Biochemist: The target is an aminopeptidase: MADYGLMEYQREEGRIILTTPRFDYDSFPELGDKLVKTLSASVVEKQWDADIHSWLIDFEGCQLFLKSEHYSESVWLEVLNKDENQEELDYLAGLFEKGFDAI

The starting nanobody, numbered sequentially, is: EVQLVESGGGLVQPGGSLTLSCAASGFTSDIFHFAWYRQAPGKKRELVAGIETETYRTYMDSVKGRFTISRDNAKNSVYLQMNSLRAEDTAVYYCATFAFEGRKLEKVWGQGTLVTVSS

The two are predicted to dock like this:
Amino acid sequence: MADYGLMEYQREEGRIILTTPRFDYDSFPELGDKLVKTLSASVVEKQWDADIHSWLIDFEGCQLFLKSEHYSESVWLEVLNKDENQEELDYLAGLFEKGFDAI
Amino acid sequence: EVQLVESGGGLVQPGGSLTLSCAASGFTSDIFHFAWYRQAPGKKRELVAGIETETYRTYMDSVKGRFTISRDNAKNSVYLQMNSLRAEDTAVYYCATFAFEGRKLEKVWGQGTLVTVSS
């Protein structure tokens, strides 16, 4: 089973729900950093509040949120604006649908 | 073995034009995305343009209206037409894509082609 995969592509909502290795609130930053590096992306800003990490990342000029919530063990990508970056999200969903391992 | 080979770089006057080419080999299926990056001396590599389908293209702000990315799927090739070139466009240009080797996702880069814009 690949380390990163697609759980659900919620295209109209602008979200890609991922499958990932297990994590908790404290271990998510390591998982997140590895995912961003594997995608050759960069972290623009990291925010966290209560149970949620919310990172602004830059994937090939497209800014997206990478979010996690540890009680549900959920990780997802989310567009900043539902009217933009839909083809970039389609492309990313395709990568996760094939699935790939952490570097 | 997956490879990308750029060509078409050279010396050109400001206001001139140049076409870069990138030939892909060793891929087993359709390449969904190509991108051109550039790196000037002392600067970080930056995205210049990307193409996913023949109808979807992205460009950095400073090249919009001057550069055009296109692809030829029959030749597994991507092109960058550069018009109205400026000194700030001087850089090594790289084409890039992702390739899968099993479950390993890798970003594949060409060796680069130098573009110099100088009078």
């Amino acid at each position: 089973m690949a380390d990163y995969g697609l759980m659900e592509y919620q295209r109209e909502e602008g979200r890609i729900i991922l499958t990932t290795p297990r994590f908790d609130y404290d271990s998510f930053p390591e998982l997140g950093d590895k995912l961003v590096k594997t995608l050759s992306a960069s972290v623009v800003e990291k925010q966290w509040d209560a149970d949620i990490h919310s990172w602004l990342i830059d994937f090939e000029g497209c800014q997206l949120f990478l979010k996690s919530e540890h009680y549900s063990e959920s990780v997802w990508l989310e567009v900043l604006n539902k009217d933009e970056n839909q083809e970039e999200l389609d492309y990313l969903a395709g990568l996760f649908e094939k699935g790939f391992d952490a570097i | 073995e997956v490879q990308l080979v750029e060509s078409g770089g050279g010396l050109v006057q400001p206001g001139g034009s140049l076409t870069l080419s990138c030939a892909a080999s060793g891929f087993t299926s359709d390449i969904f995305h190509f991108a051109w990056y550039r790196q000037a001396p002392g600067k970080k590599r930056e995205l210049v343009a990307g193409i996913e389908t023949e109808t979807y293209r992205t460009y950095m702000d400073s090249v919009k209206g001057r550069f055009t990315i296109s692809r030829d799927n029959a030749k597994n090739s991507v092109y960058l037409q550069m018009n109205s070139l400026r000194a700030e466009d001087t850089a090594v240009y790289y084409c890039a894509t992702f390739a899968f080797e099993g479950r390993k996702l890798e970003k594949v880069w060409g060796q680069g082609t130098l573009v110099t814009v100088s009078s």

Structural biologist: Every structure and binding effect we discuss is computed, not measured.

Biochemist: Is the first trial, H33M/E52R/Y56K in the binder, harmful or helpful to the complex?

Structural biologist: Harmful, by prediction. In CDR1, H33 hydrogen-bonds to target E60 and rests against target Y91, while E52 and Y56 in CDR2 touch target Y91 and E87, respectively. The variant cannot be placed reliably, and no single change can be blamed. The starting design remains the parent, meaning the best so far.

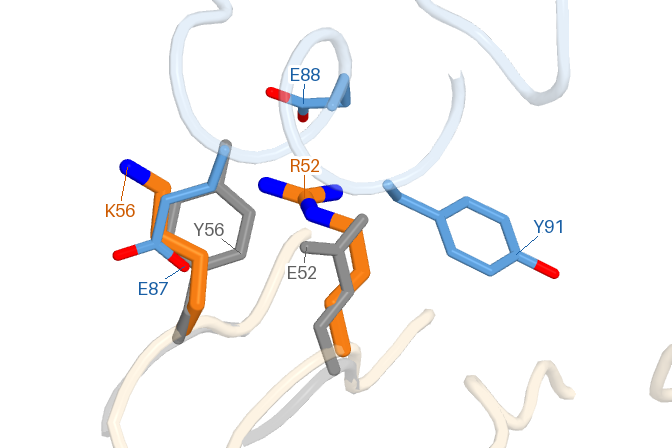
E52R/Y56K near target E87, E88 and Y91, with old side chains gray, new ones orange and target residues blue. Throughout, dashed lines are the polar contacts of just the one model drawn; the description keeps to bonds found in a majority of the models.

Biochemist: What is the impact of Y56N on binding strength?

Structural biologist: Predicted strength is essentially unaffected. Asparagine only grazes target E87, where tyrosine packs, but binder F32 gains contact with target G94 and L95, which may compensate. The parent stays.

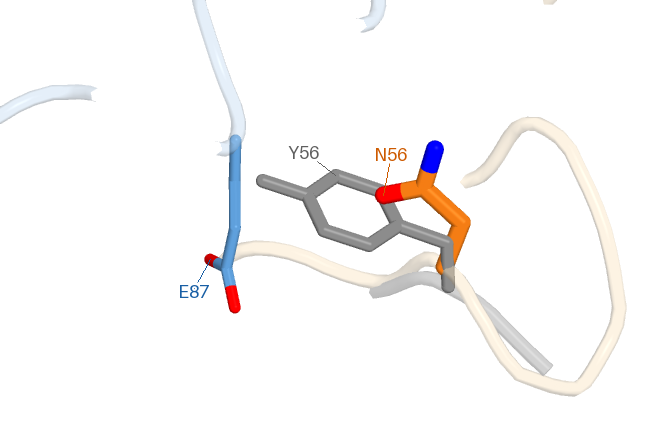
Y56N beside target E87.

Biochemist: True or false: R103I would cost the binder some binding.

Structural biologist: True, and the predicted loss is large. R103 in CDR3 lies against target M1, A2 and D101, making a salt bridge and a backbone-to-backbone hydrogen bond with D101. Isoleucine cannot pair with that charge, which may explain why no dependable pose emerges.

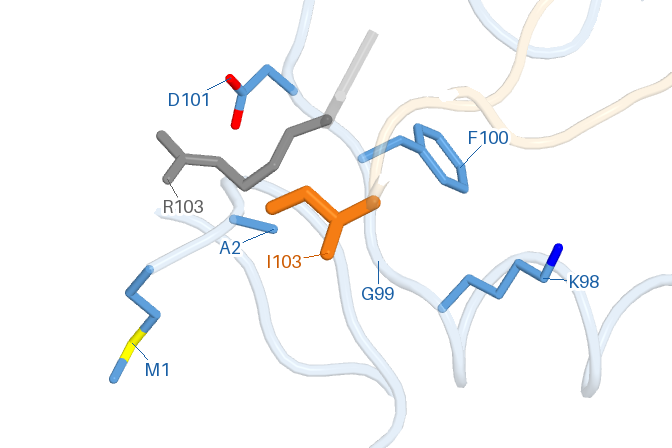
R103I among target M1, A2 and D101.

Biochemist: Is F32V/T58K/F98R likely to make the binder stickier?

Structural biologist: Yes, it is predicted to be stickier, and it becomes the parent. T58 hardly reaches target E88, whereas K58 forms a salt bridge with it and hydrogen-bonds to the backbone of target E60. F98 sits against target L39, F59 and Y91; R98 keeps the F59 contact, hydrogen-bonds to the L39 backbone and pairs with E60. V32, like the phenylalanine it replaces, only brushes the target. Matching the acidic surface plausibly helps, though the changes are not tested separately.

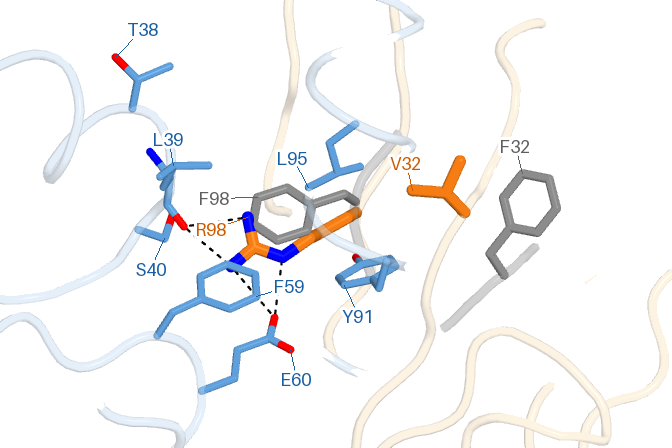
F98R/F32V with target L39, F59, E60, Y91 and L95.

Biochemist: Tell me whether E52M improves affinity.

Structural biologist: No, computed affinity is about steady, so the change is not kept. Methionine retains the contact with target Y91 and extends to E87 and E88, while binder H33 gains a hydrogen bond to target E60. Removing an acid here looks sensible, but the added contacts bring no clear benefit.

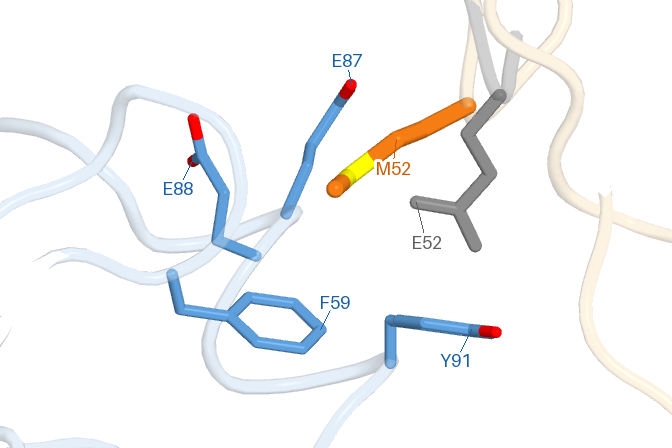
E52M with target F59, E87, E88 and Y91.

Biochemist: How should L105W rank against the parent?

Structural biologist: Far below it in predicted binding. L105 in CDR3 nestles against the target's hydrophobic L95 and F100. Tryptophan is also hydrophobic but may be too bulky there; without a trustworthy pose, that remains an inference.

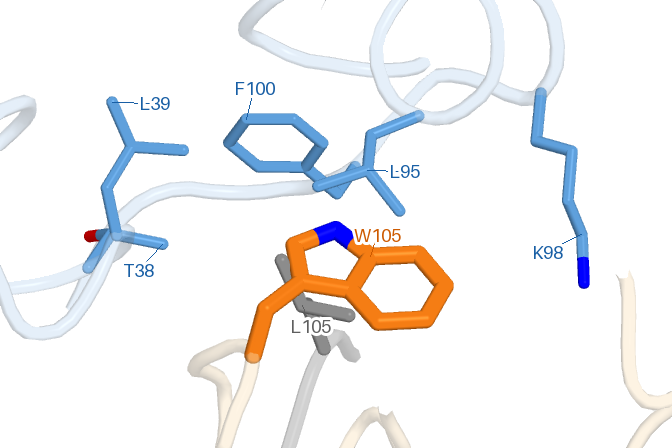
L105W near target L39, L95 and F100.

Biochemist: Does K58G/R98G/F100H harm or help the complex?

Structural biologist: It is predicted to harm it badly, leaving no convincing pose. The glycines remove the side chains that pair with target E88 and E60. Histidine puts a more polar ring where the binder's F100 meets target L95, K98 and F100. Any of these could contribute.

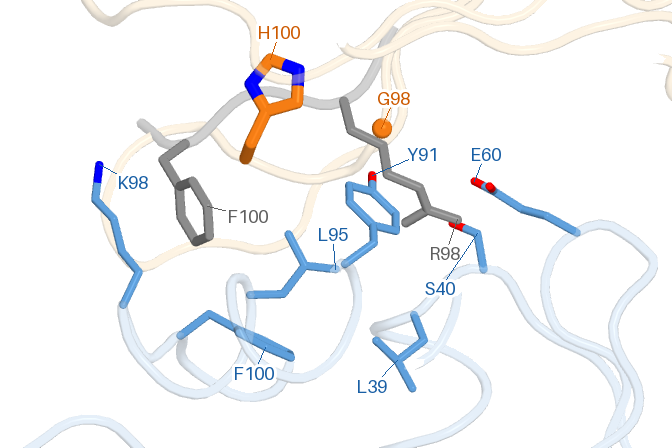
R98G/F100H with target L39, E60, L95, K98 and F100.

Biochemist: What does L105D do to binding strength?

Structural biologist: Modelled strength decreases sharply, and the binder's placement becomes uncertain. Aspartate offers a short, charged side chain where leucine covers target L95 and F100. Stripping water from a carboxylate beside such residues is costly, which probably works against it.

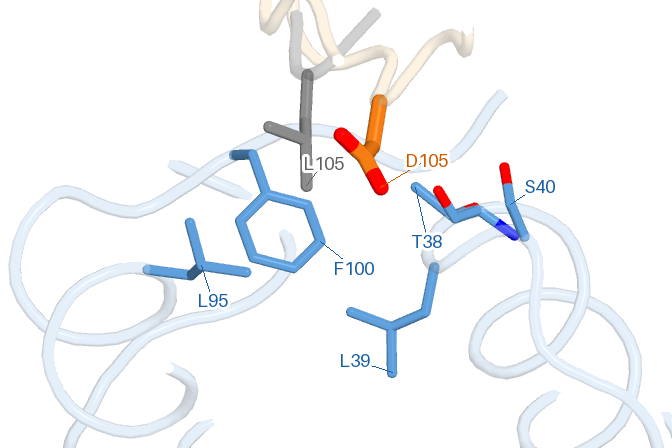
L105D near target L39, L95 and F100.

Biochemist: True or false: K58Y/R103N/L105Y would lose some binding.

Structural biologist: True, predicted binding falls, and the pose shifts. Y58 hydrogen-bonds to target E87 instead of pairing with E88, and N103 loses the grip on target M1, A2 and D101. Y105 leaves target L95 and F100 for L39, F59, E60 and Y91, with hydrogen bonds to T38, S40 and E60. Binder R98 moves from target L39 and F59 toward E87 and Y91. The new contacts apparently fail to repay the lost ones.

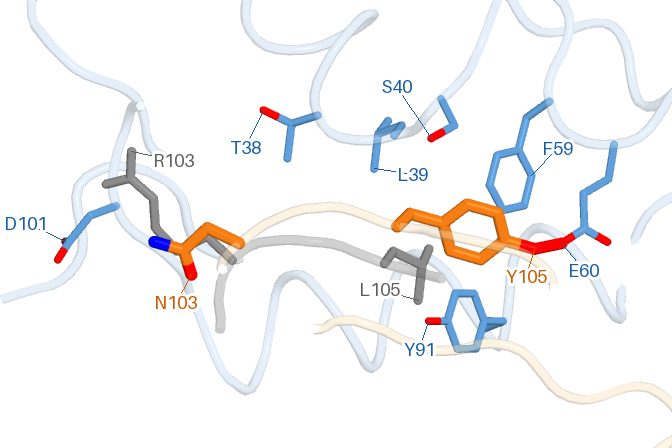
L105Y/R103N with target T38, L39, F59, E60, Y91 and D101.

Biochemist: Would R98V/L105I/K107R make the binder stickier?

Structural biologist: No, it is expected to be much less sticky, with no reliable placement. Valine cannot reproduce R98's salt bridge to target E60 or its hydrogen bond to the L39 backbone. Isoleucine reshapes the side chain facing target L95 and F100, while K107 only skims target S40 and E60 in this parent. Losing R98 is a reasonable suspect, but it is not isolated.

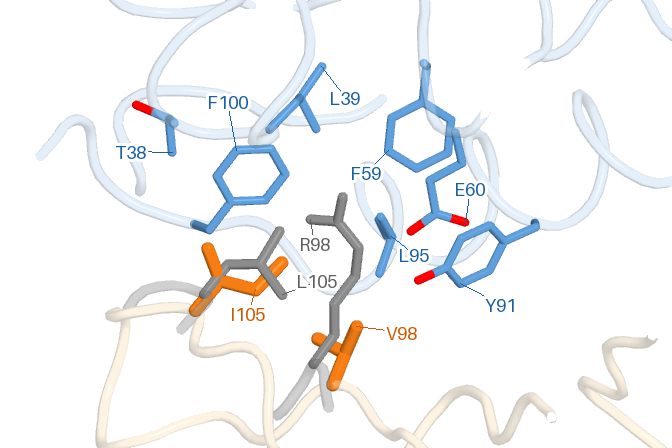
R98V/L105I with target L39, F59, E60, L95 and F100.

Biochemist: Does F100L in the binder improve affinity?

Structural biologist: No, predicted affinity holds roughly steady, and the parent stays. Leucine keeps the contact with target K98 but gives up those with target L95 and F100, while binder R98 picks up target Y91. An aromatic ring seems dispensable here, at least when the replacement is hydrophobic.

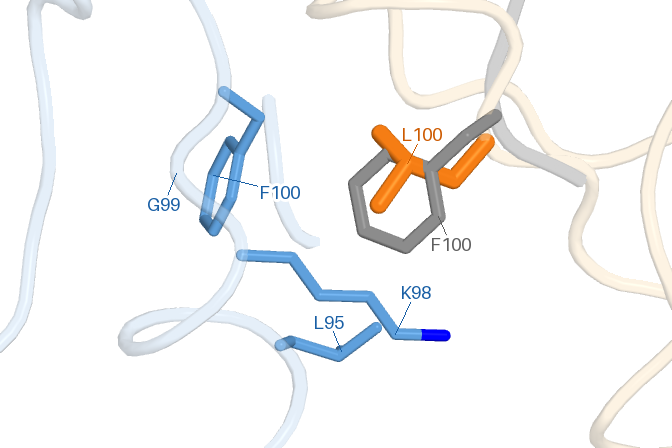
Binder F100L beside target L95, K98, G99 and F100.

Biochemist: Where does E106L rank against the parent?

Structural biologist: Above it in computed binding, so it becomes the parent. Neither glutamate nor leucine at this CDR3 position makes a lasting contact with the target, so contacts do not explain the gain. Less negative charge near an acidic target, or an effect on loop shape, is possible.

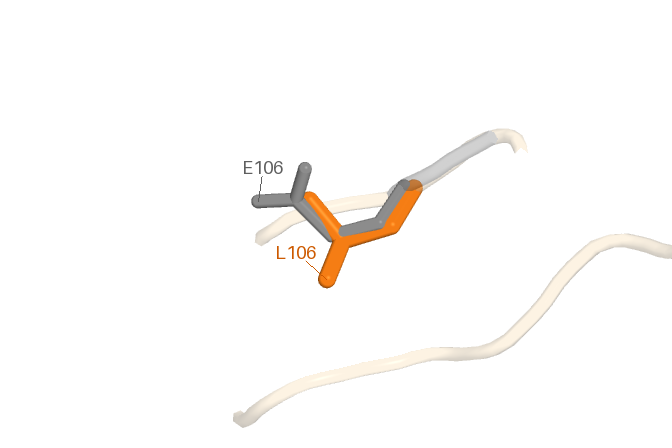
E106L, with no target residue close enough to be drawn.

Biochemist: Is Y56D/K58R/L105I harmful or helpful?

Structural biologist: Very harmful, the prediction says. D56 loses tyrosine's contact with target E87, whereas R58 forms salt bridges with target E60 and E88, and I105 still meets target L95 and F100. Suspicion falls on placing an acid near the target's glutamates, since neutral asparagine is tolerated at 56 in an earlier parent. The other changes cannot be cleared, however.

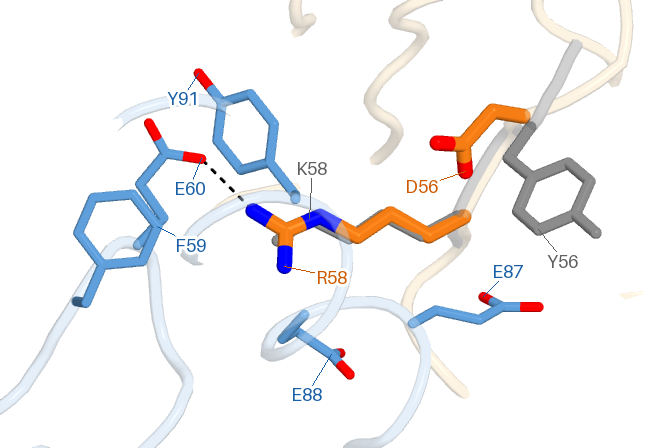
K58R/Y56D with target E60, E87 and E88.

Biochemist: Identify the impact of H33L/R98K/L105G on binding strength.

Structural biologist: Predicted strength drops steeply, and no pose is credible. Leucine cannot make H33's hydrogen bond to target E60, and glycine leaves no side chain to cover target L95 and F100. Lysine preserves R98's charge, but has less reach and hydrogen-bonding capacity for target L39 and E60. Their shares of the loss are unknown.

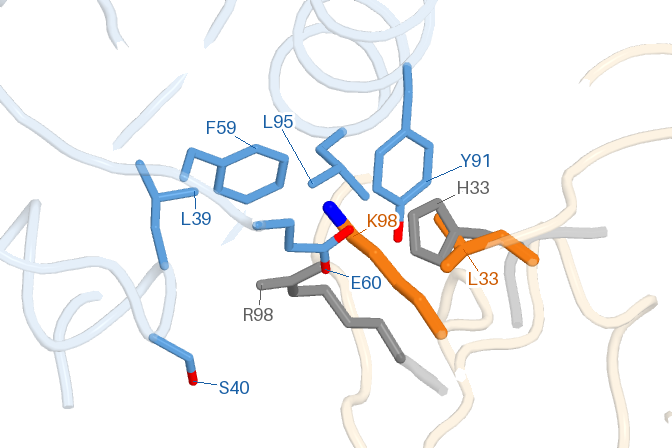
R98K/H33L with target L39, F59, E60 and Y91.

Biochemist: Is H33G/F34W/E52F likely to give a stickier binder?

Structural biologist: Yes, stickier as modelled, and it is the new parent. E52 holds a negative charge close to target E60, whereas F52 packs against both E60 and Y91. G33 gives up histidine's hydrogen bond to target E60 and most of its Y91 contact, perhaps making room for the new ring. W34, like F34, has no persistent target contact. Elsewhere, binder Y37 gains a hydrogen bond to target E60, the V32 backbone gains one to target Y91, and Y56 reaches target E88. The credit belongs to the set, especially as removing the acid with E52M makes little difference.

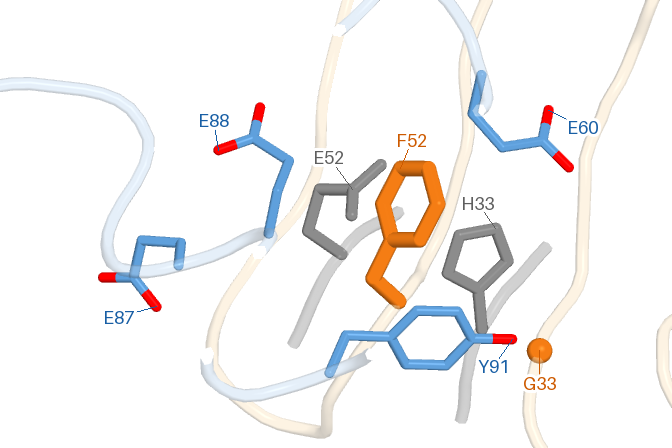
E52F/H33G with target E60, E87, E88 and Y91.

Biochemist: True or false: V32F/K58T/R98F would cost binding.

Structural biologist: True, much of the predicted binding is lost when these starting residues return. F32 keeps the backbone hydrogen bond and adds packing against target Y91, G94 and L95, and F98 lies against target L39, F59 and Y91. But T58 loses touch with the target, the salt bridges from 58 and 98 disappear along with their hydrogen bonds, and binder L105 slips off target L95. Aromatic packing seems a poor substitute for those polar interactions, and the parent stays.

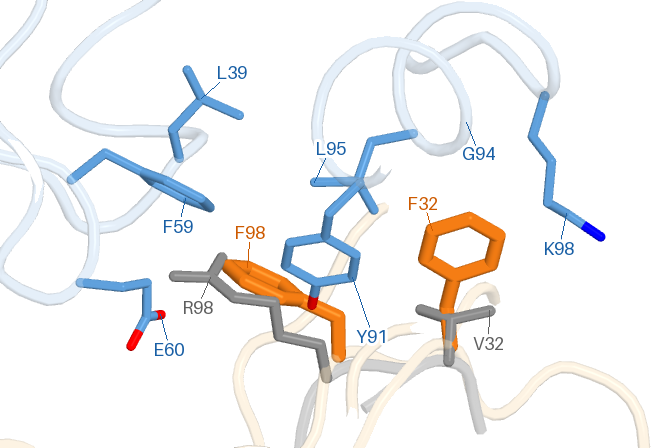
R98F/V32F with target L39, F59, E60, Y91, G94 and L95.

Biochemist: Which design is best overall?

Structural biologist: The one carrying F32V/H33G/F34W/E52F/T58K/F98R/E106L. It is predicted to bind far better than the start, with a confidently modelled interface: EVQLVESGGGLVQPGGSLTLSCAASGFTSDIVGWAWYRQAPGKKRELVAGIFTETYRKYMDSVKGRFTISRDNAKNSVYLQMNSLRAEDTAVYYCATRAFEGRKLLKVWGQGTLVTVSS

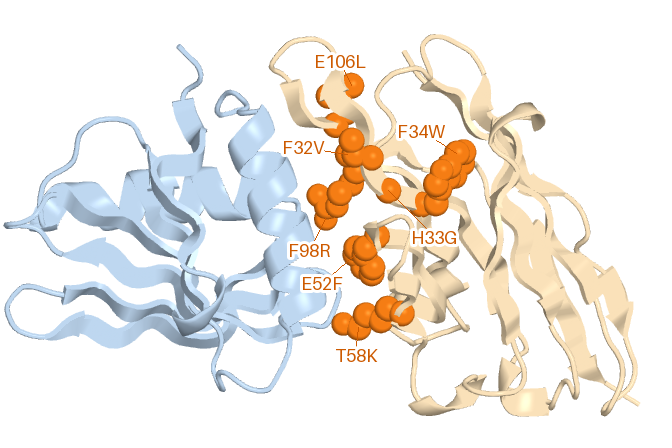
The whole final complex, with the target pale blue, the binder pale orange and side chains that differ from the start as orange spheres.

Biochemist: What does this target want from a binder?

Structural biologist: The predictions favor long, positive side chains facing its acids: binder K58 for target E88, R98 and K107 for target E60, and R103 for target D101. K58, R98 and R103 also hydrogen-bond to the target's backbone, while binder D30 supplies the opposite pairing with target K98.

They also favor hydrophobic cover for the target's L95, K98 and F100 patch, with leucine at binder position 105 and phenylalanine or leucine at 100. Around target E60, Y91, E87 and E88, the preferred arrangement has binder F52, introduced with G33 and W34, supported by Y56, the V32 backbone and framework residues Y37 and L47. Leucine beats glutamate at binder 106 without any steady contact.

The predictions argue against tryptophan or aspartate at 105, against replacing R103, and against combinations that strip K58 or R98. An acid at 56 is suspect too. Extra contacts alone are no guarantee of improvement, particularly when they come at the expense of the salt bridges.